Student: The target is 1-deoxy-D-xylulose-5-phosphate synthase from Cytophagales, possibly a single domain of it.

Target sequence: MKSRIMYLENKETGEARIGRVTFSRTFQTIYYRDKTFHRAGSEKIQGNFFDAETREEYWISGCKKKGSDYHWSNKVPVAIDDDVKVEYWTSIRGAEEKIT

Starting antibody Fv: VH: QVQLVQSGAEVKKPGASVKVSCKASGYTFNNNLINWVRQATGQGLEWMGWIEPEFDFTGYAQKFQGRVTMTRNTSISTAYMELSSLRSEDTAVYYCARASDDDDQITLAYWGQGTTVTVSS VL: QSVLTQPPSVSAAPGQKVTISCSGSSSNIGKEGVSWYQQLPGTAPKLLIYDNNKRPSGIPDRFSGSKSGTSATLGITGLQTGDEADYYCGTEDASVPGTVVFGGGTKLTVL

Backbone model:
């Protein structure tokens, strides 16, 4: 099963997280923790995926490698899931000094 | 209308590289895998790999690992397949094909017109 | 050598029925959905059947698919001269996730 550390932003609440996701075979579905996200097929949606249960819209993308720690969520601090924190800072951001 | 339009024919010498383009229209380019399939003259279809355009994942057939690179430019809805260290047996028609929206399997629902690559000294 | 085995050729008269077989293994046809592709002379392949027996929009119901165990079959009834083409089965291989495999192709001649 394919996995990647990604940025997940709830477009309804503005909450953003860095976490490990897995993908369905054709990348139409993303799995994150106990949540399932389906790819949005409409250009009118503010996100690229939606929560299968709540129907909330999400923006799910790769993590930026440079720049601020807020990523694209300038209004809400980006929470980094504990289980990805070391890999995120060392392998994605190249900033081992920020591991705490 | 989903449409895949590929770059024109190429003639290459052994040892060179070729890069074939596949411009997509009629759908949101980021939403579906682009597969690459080749066919030597009088031969069957041979799957080479796919690219997932939104997140830049790739999956390559073992035979082409180390020689093939699949890329895309999402701003112009275009996928690319580059094959290096060409040999005469790489002479073939190269197709791009868009996967269906089916989440359960890779099915190649829409195909480009093909790009002939000839490798000769 | 193709992973999936198809007869090299089949033939039948207009109006008749033909079947094309595709033999694989427990890791591919035995576990994954089978697709069938038609390639008319000088053209790109076209999807005829997916997920063993489903037809895309625009494919007439005289084309059918089935699967039993590690084998799949494409059926074509009411043969027309325009059906003269190469036919390929395809599927995924569960032993090498994310890969696609094809049969060697079957040339259909309509006599």
């Amino acid at each position: 099963m394919k996995s990647r550390i990604m940025y997940l932003e709830n477009k309804e609440t503005g909450e953003a997280r860095i976490g490990r996701v897995t993908f369905s075979r054709t990348f139409q579905t993303i799995y994150y923790r106990d949540k399932t996200f389906h790819r949005a097929g409409s250009e009118k949606i503010q996100g690229n995926f939606f929560d299968a249960e709540t129907r909330e819209e999400y923006w799910i993308s790769g993590c930026k490698k440079k720049g601020s720690d807020y990523h694209w969520s300038n209004k809400v601090p980006v929470a980094i899931d504990d289980d990805v924190k070391v890999e995120y800072w060392t392998s994605i951001r190249g900033a081992e000094e920020k591991i705490t | 209308q989903v449409q895949l339009v590929q770059s024109g024919a190429e003639v290459k010498k052994p040892g060179a590289s070729v890069k074939v383009s596949c411009k997509a229209s009629g759908y949101t380019f980021n939403n579906n895998l682009i597969n690459w399939v080749r066919q030597a003259t009088g031969q069957g279809l041979e799957w080479m790999g796919w690219i997932e355009p939104e997140f830049d994942f790739t999956g390559y057939a073992q035979k082409f690992q180390g020689r093939v690179t699949m890329t895309r430019n999402t701003s112009i809805s275009t996928a690319y397949m580059e094959l290096s260290s060409l040999r005469s047996e790489d002479t073939a028609v190269y197709y791009c094909a868009r996967a269906s929206d089916d989440d359960d399997q890779i099915t190649l629902a829409y195909w480009g017109q093909g790009t002939t690559v000839t490798v000769s000294s | 050598q193709s992973v999936l085995t198809q007869p090299p050729s089949v033939s039948a008269a207009p109006g008749q029925k033909v079947t094309i077989s595709c033999s694989g293994s427990s890791s591919n046809i035995g576990k994954e959905g089978v697709s069938w592709y038609q390639q008319l002379p000088g053209t790109a392949p076209k999807l005829l059947i997916y997920d063993n027996n489903k037809r895309p929009s625009g494919i007439p119901d005289r084309f059918s698919g089935s699967k039993s165990g590690t084998s799949a079959t494409l059926g074509i009834t009411g043969l027309q001269t325009g059906d003269e083409a190469d036919y390929y089965c395809g599927t995924e291989d569960a032993s090498v996730p994310g890969t696609v495999v094809f049969g060697g192709g079957t040339k259909l001649t309509v006599l």

Tutor: Every structure and outcome here is a computational prediction, not a laboratory measurement.

Student: With each chain numbered sequentially, VL Glu92 lies against the target's Arg25 and forms a salt bridge with it. Is the Glu92 to Leu variant predicted to bind more strongly than the starting design?

Tutor: Yes, stronger in the prediction. Leucine gives up the salt bridge but stays against Arg25, so a nonpolar side chain may suit the arginine's hydrocarbon stem. This variant becomes the template, meaning the best design so far.

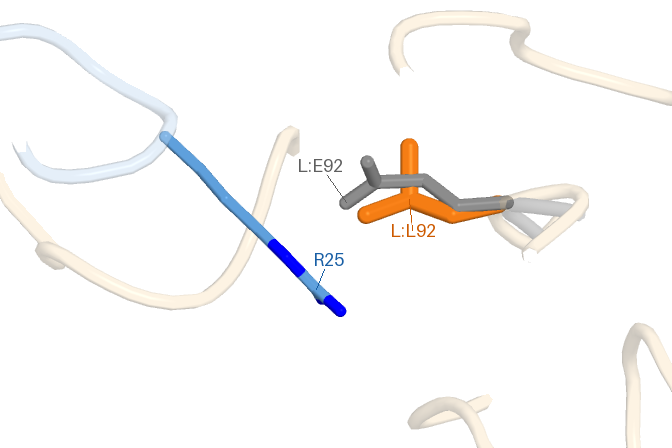
VL Glu92 to Leu beside Arg25, with the old side chain gray, the new one orange and target residues blue. Here and below, any dashes link polar atoms that lie close in one sampled model; the discussion ignores those that don't recur across predictions.

Student: VH Glu52 touches target Phe27 and pairs with Arg39. Is Glu52 to Met expected to increase affinity?

Tutor: Yes, an increase is expected, and the template takes the change. Methionine keeps the Phe27 contact, while VH Glu54 picks up a salt bridge to Arg39. A flexible, nonpolar side chain probably suits the aromatic ring better than a charged one.

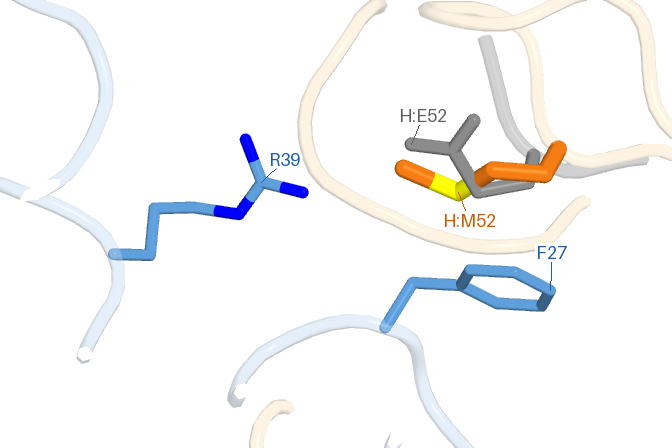
VH Glu52 to Met, with target Phe27 and Arg39.

Student: Besides that salt bridge, VH Glu54 hydrogen-bonds to target Asn48. What does Glu54 to Phe do to predicted affinity?

Tutor: It lowers it sharply. The ring rests against target Asn48 and Trp59, which apparently cannot make up for losing the polar interactions.

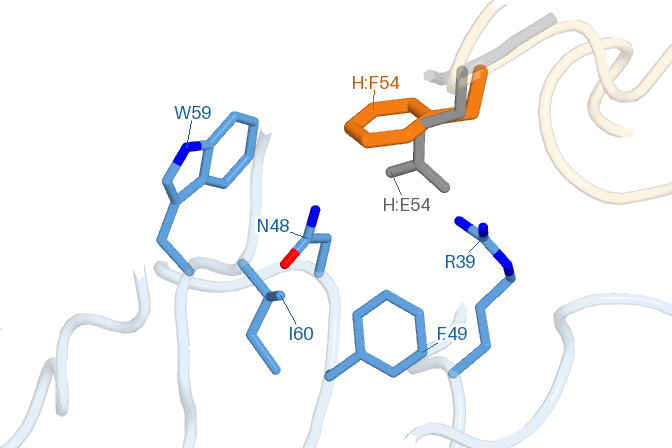
VH Glu54 to Phe, with target Arg39, Asn48 and Trp59.

Student: Next come VH Met52 to Leu, Glu54 to Gln and Phe57 to Tyr together. On the target, Met52 touches Phe27, Glu54 holds Arg39 and Asn48, and Phe57 meets Arg4, Met6, Phe23 and Phe27. Is this predicted to improve on the template?

Tutor: No, it is a large step backward. The binder cannot be placed reliably, so there are no new contacts to interpret, and no single change can be blamed.

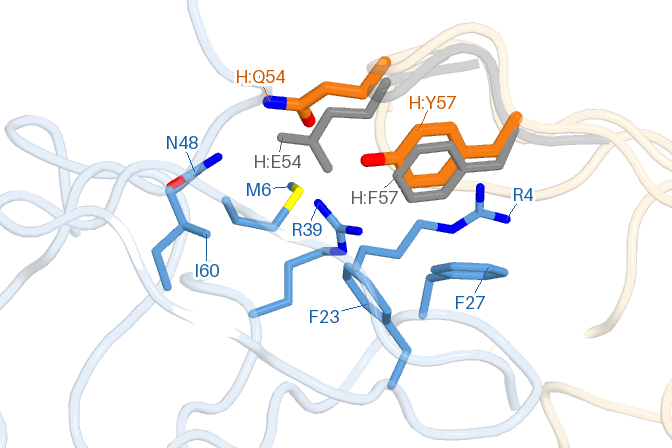
VH Phe57 to Tyr and Glu54 to Gln, overlaid on the template's pose, with target Phe23, Phe27, Arg39 and Asn48.

Student: VH Asp101 only grazes target Thr26 and Gln28. How would you sort Asp101 to Tyr: stronger binder, weaker binder or no change?

Tutor: No change is predicted, so the template keeps aspartate. Tyrosine finds no lasting contact, suggesting that this side chain contributes little.

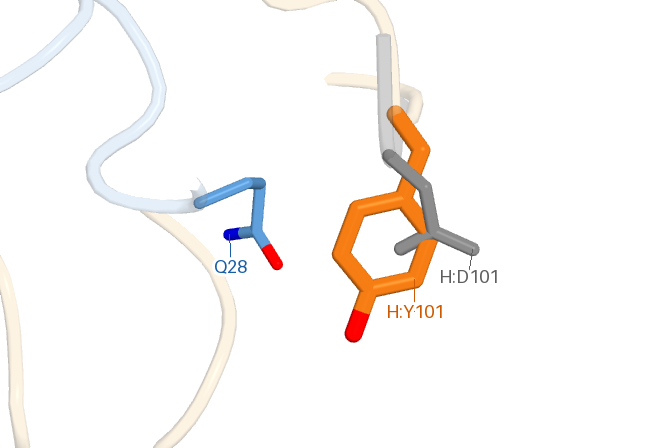
VH Asp101 to Tyr, with target Gln28.

Student: VL Glu32 forms a salt bridge with target Arg25. Can Glu32 to Ala be regarded as beneficial for engaging the target?

Tutor: No, it is predicted to be highly detrimental, and the modelled arrangement is uncertain. Alanine cannot form the salt bridge, which may matter in this template, though that does not establish a general need for an acid here.

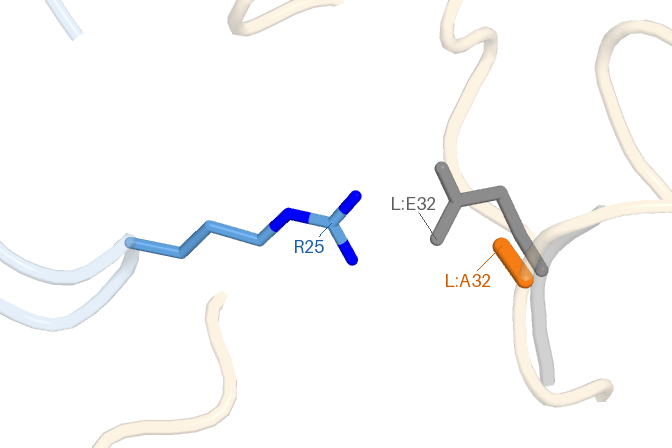
VL Glu32 to Ala, overlaid on the template's pose, with target Arg25.

Student: VH Asn31 hydrogen-bonds to target Gln28 through its backbone, and both touches and hydrogen-bonds to Arg39. Is the Asn31 to Pro variant a stronger binder than the template?

Tutor: No, it is predicted to be weaker. Proline keeps the Gln28 bond and still touches Arg39, but without a hydrogen bond. VH Asp102 and Asp104 also lose their backbone bonds to target Thr26 and Arg25. Those losses plausibly explain the decline.

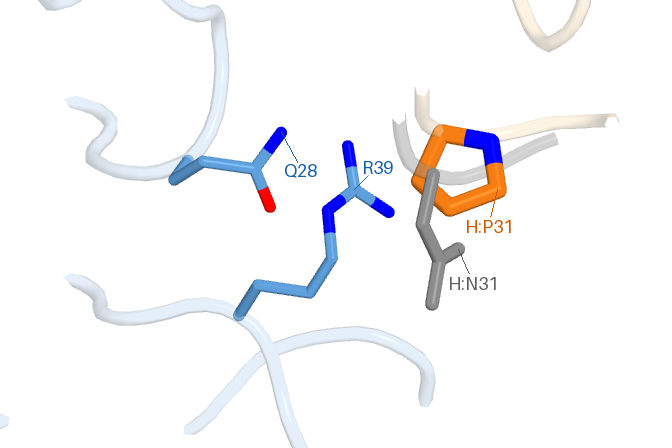
VH Asn31 to Pro, with target Gln28 and Arg39.

Student: Returning to VH Asp101, on the fringe of target Thr26 and Gln28, is Asp101 to Arg expected to increase affinity?

Tutor: No; no change is expected. Arginine lies against Gln28 and its backbone bonds to Thr26, without evident benefit. Even reversing the charge seems to matter little here.

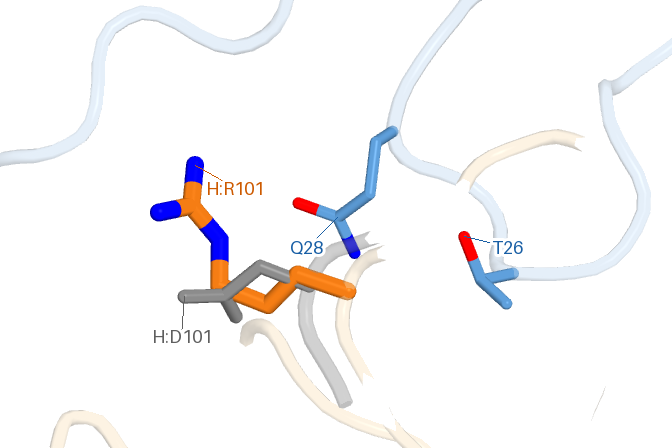
VH Asp101 to Arg, with target Thr26 and Gln28.

Student: VH Ile106 only brushes target Arg25 and Thr26. What does Ile106 to Arg do to affinity?

Tutor: It greatly lowers predicted affinity and leaves no dependable binding geometry. Such light contacts don't explain that. Isoleucine might support its own loop, or a positive charge might be unwelcome so near Arg25.

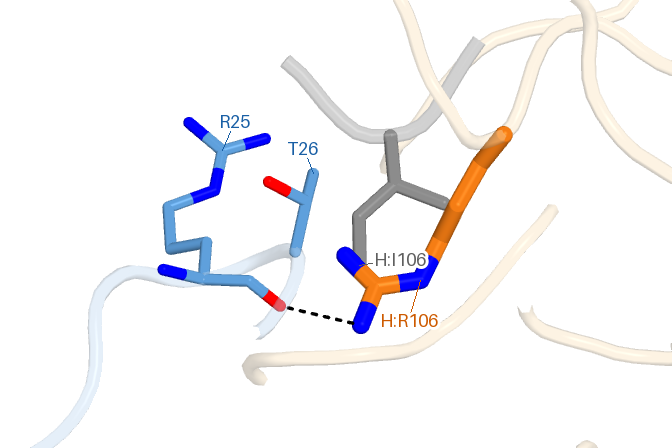
VH Ile106 to Arg, with target Arg25 and Thr26.

Student: VH Leu33 sits against target Phe27. Is the Leu33 to Trp variant predicted to be an improvement?

Tutor: No, it is a major step backward, with no trustworthy placement on the target. VH Trp50, Met52 and Phe57 already surround Phe27, so there may be no room for another large ring.

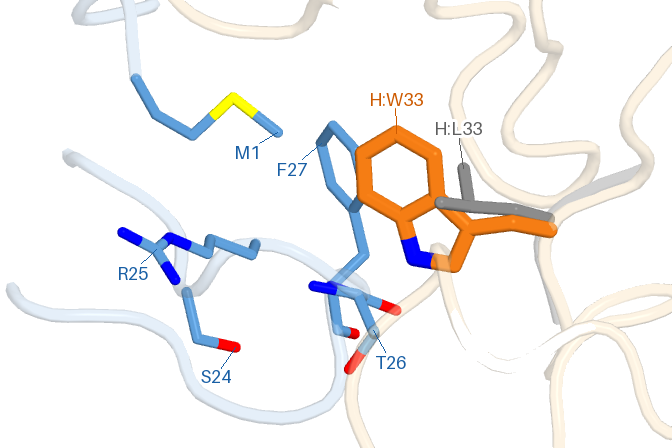
VH Leu33 to Trp, overlaid on the template's pose, with target Arg25, Thr26 and Phe27.

Student: VH Asp102 hydrogen-bonds to target Thr26 through its backbone. Which bin does Asp102 to Asn belong in: stronger, weaker or no change?

Tutor: No change in predicted binding, so the template stands. Asparagine makes the same backbone bond, which presumably has no need of the side chain's charge.

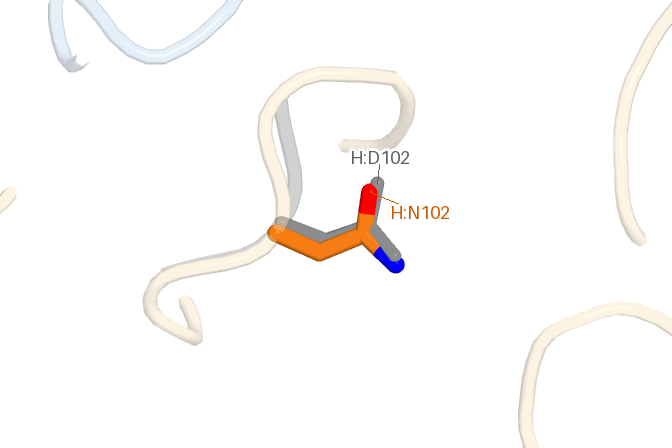
VH Asp102 to Asn, with no target residue near enough to be drawn.

Student: Consider VH Asn31 to Gln, Phe57 to Asp and Asp101 to Gln. On the target, Asn31 holds Gln28 and Arg39, Phe57 covers Arg4, Met6, Phe23 and Phe27, and Asp101 skims Thr26 and Gln28. Can this combination be regarded as beneficial?

Tutor: No, it is computed to be very detrimental. Gln31 lacks the hydrogen bond to Arg39, and Gln101 touches Gln28. Asp57 gains salt bridges to target Lys2 and Arg4 but leaves Met6 and Phe23. Exposed charge pairs may be a poor trade for hydrophobic contact, although this variant isolates no single change.

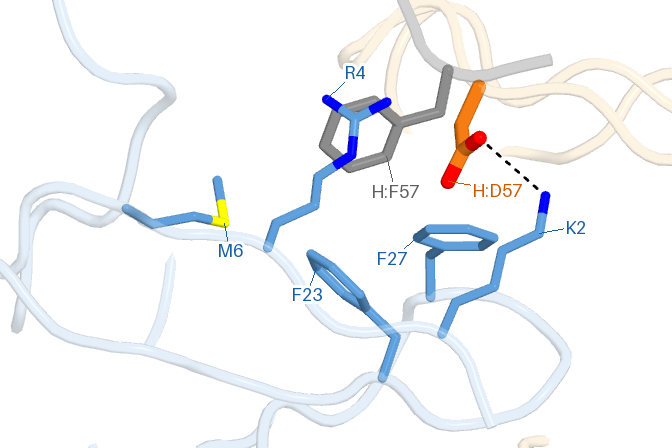
VH Phe57 to Asp, with target Lys2, Arg4, Met6, Phe23 and Phe27.

Student: VH Met52 rests against target Phe27. Is the Met52 to Tyr variant a stronger binder than the template?

Tutor: No, it is modelled as much weaker. Tyrosine keeps the Phe27 contact and hydrogen-bonds to target Arg39, but VH Asn31 loses its own bond to that arginine. The rigid ring probably disturbs neighbors that methionine accommodates.

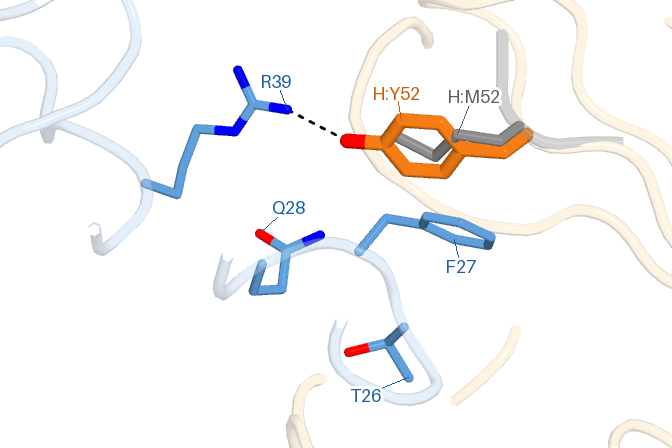
VH Met52 to Tyr, with target Phe27 and Arg39.

Student: Now take VH Glu54 to Phe, VH Asp102 to Ser and VL Thr99 to Ala. Glu54 engages target Arg39 and Asn48, Asp102's backbone bonds to Thr26, and Thr99 has no consistent target contact. Is an increase in affinity expected?

Tutor: No; a large decrease is expected. Phe54 leans on target Asn48, Trp59 and Ser61, Ser102 hardly reaches Thr26, and Ala99 remains uninvolved. Glu54 to Phe is very damaging alone, so it could account for this result.

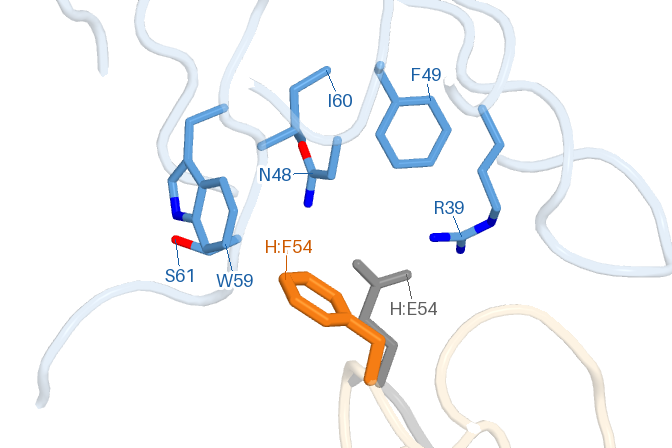
VH Glu54 to Phe, with target Arg39, Asn48, Trp59 and Ser61.

Student: VH Asn32 and Ser100 lightly touch target Gln28 and Thr26, respectively, while VL Glu32 pairs with Arg25. What do VH Asn32 to Arg, VH Ser100 to Glu and VL Glu32 to Arg together do to affinity?

Tutor: They raise predicted affinity, and all three enter the template. Neither new arginine holds a target contact, and Glu100 only grazes Thr26. However, VH Asp101 now touches Gln28 and takes over the backbone bond to Thr26, while VH Asp102's backbone replaces Asp104's at Arg25. The loop may be seated better, but no one change can take the credit. The VL Glu32 salt bridge is evidently dispensable in this setting.

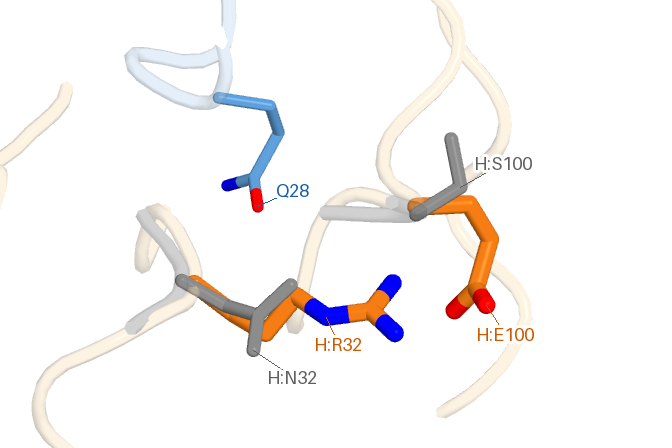
VH Ser100 to Glu and Asn32 to Arg, with target Gln28.

Student: VH Phe55 nestles against target Met6, Phe23 and Phe49. Is Phe55 to Leu predicted to improve on the new template?

Tutor: No, it is a big step backward. Leucine touches Phe23 and Phe27, and its backbone bonds to Arg4, but it misses Met6 and Phe49. VH Glu54 also loses its bond to target Asn48. The larger aromatic side chain seems to fill this hydrophobic patch better.

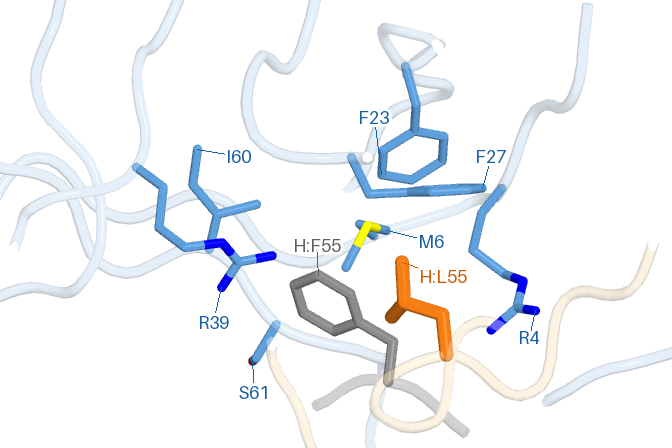
VH Phe55 to Leu, with target Arg4, Met6, Phe23 and Phe27.

Student: VH Asp103 now sits against target Ser24, Arg25 and Thr26, hydrogen-bonding to side chains and backbone. Would you sort Asp103 to Pro as stronger, weaker or no change?

Tutor: It is a predicted weaker binder. Proline retains only a backbone bond to Arg25, probably because its ring offers none of the hydrogen-bond acceptors of a carboxylate.

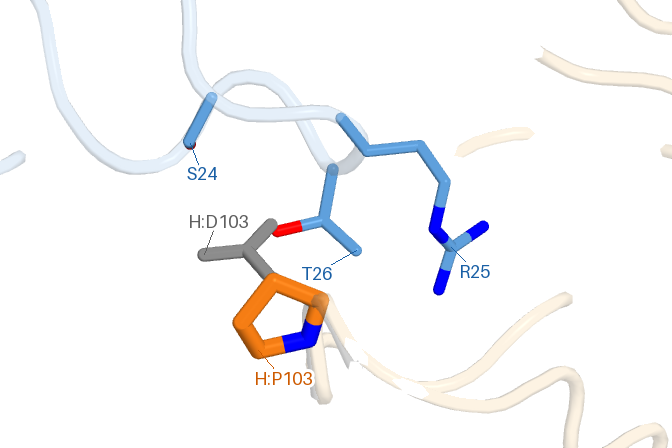
VH Asp103 to Pro, with target Ser24, Arg25 and Thr26.

Student: Suppose VH Asp103 to Pro, at that same target loop, comes with VH Arg32 to Asn and VL Arg32 to Glu. Neither arginine has a stable target contact. Can this set be regarded as beneficial?

Tutor: No, it is predicted to be detrimental. VL Glu32 regains its salt bridge to Arg25, VH Asn32 brushes Gln28, and Pro103 makes backbone bonds to Ser24, Arg25 and Thr26. These apparently do not replace the aspartate's side-chain bonds.

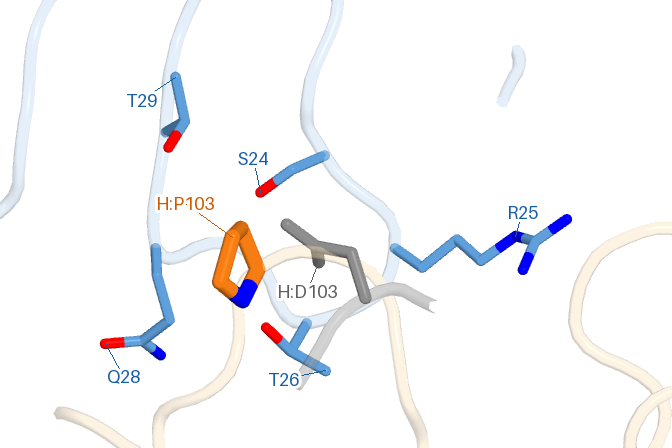
VH Asp103 to Pro, with target Ser24, Arg25, Thr26, Gln28 and Thr29.

Student: Which design ranks highest overall?

Tutor: The template carrying VH Asn32 to Arg, Glu52 to Met and Ser100 to Glu, with VL Glu32 to Arg and Glu92 to Leu. It is predicted to bind far better than the start, with moderate confidence in its interface.

Its sequence: VH: QVQLVQSGAEVKKPGASVKVSCKASGYTFNNRLINWVRQATGQGLEWMGWIMPEFDFTGYAQKFQGRVTMTRNTSISTAYMELSSLRSEDTAVYYCARAEDDDDQITLAYWGQGTTVTVSS VL: QSVLTQPPSVSAAPGQKVTISCSGSSSNIGKRGVSWYQQLPGTAPKLLIYDNNKRPSGIPDRFSGSKSGTSATLGITGLQTGDEADYYCGTLDASVPGTVVFGGGTKLTVL

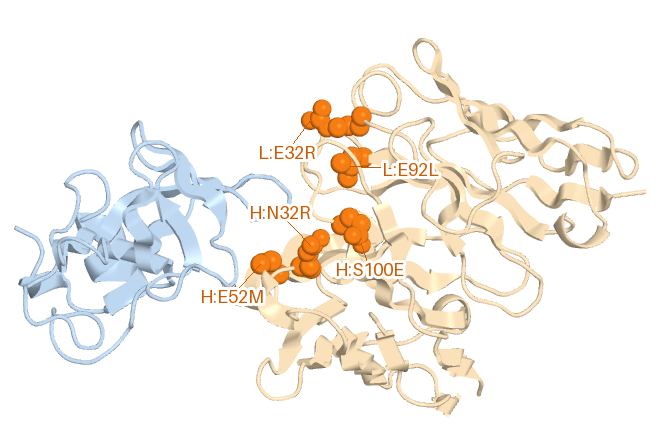
The whole final complex, with the target pale blue, the binder pale orange and side chains that differ from the start as orange spheres.

Student: What does this target want from a binder?

Tutor: The predictions favor well-fitted hydrophobic side chains: VH Leu33, Trp50, Met52 and Phe57 around target Phe27, and VH Phe55 against Met6, Phe23 and Phe49. They disfavor bulky rings at VH 33 and 52 and the smaller leucine at VH 55.

For polar contacts, they favor VH Glu54 at target Arg39 and Asn48, VH Asn31 at Gln28 and Arg39, and VH Asp103 along the loop from Ser24 to Thr26. That argues against phenylalanine at VH 54 and proline at VH 31 or 103. Yet a salt bridge is not always preferred, since methionine at VH 52 and leucine at VL 92 both outrank glutamate.

VH 101 and 102, which hydrogen-bond through their backbones, tolerate the single changes tried, but sparse contact is no guarantee of freedom, as arginine at VH 106 is strongly disfavored. VL 32 needs judging in context: the predictions disfavor alanine alone, but favor arginine accompanied by VH Arg32 and Glu100.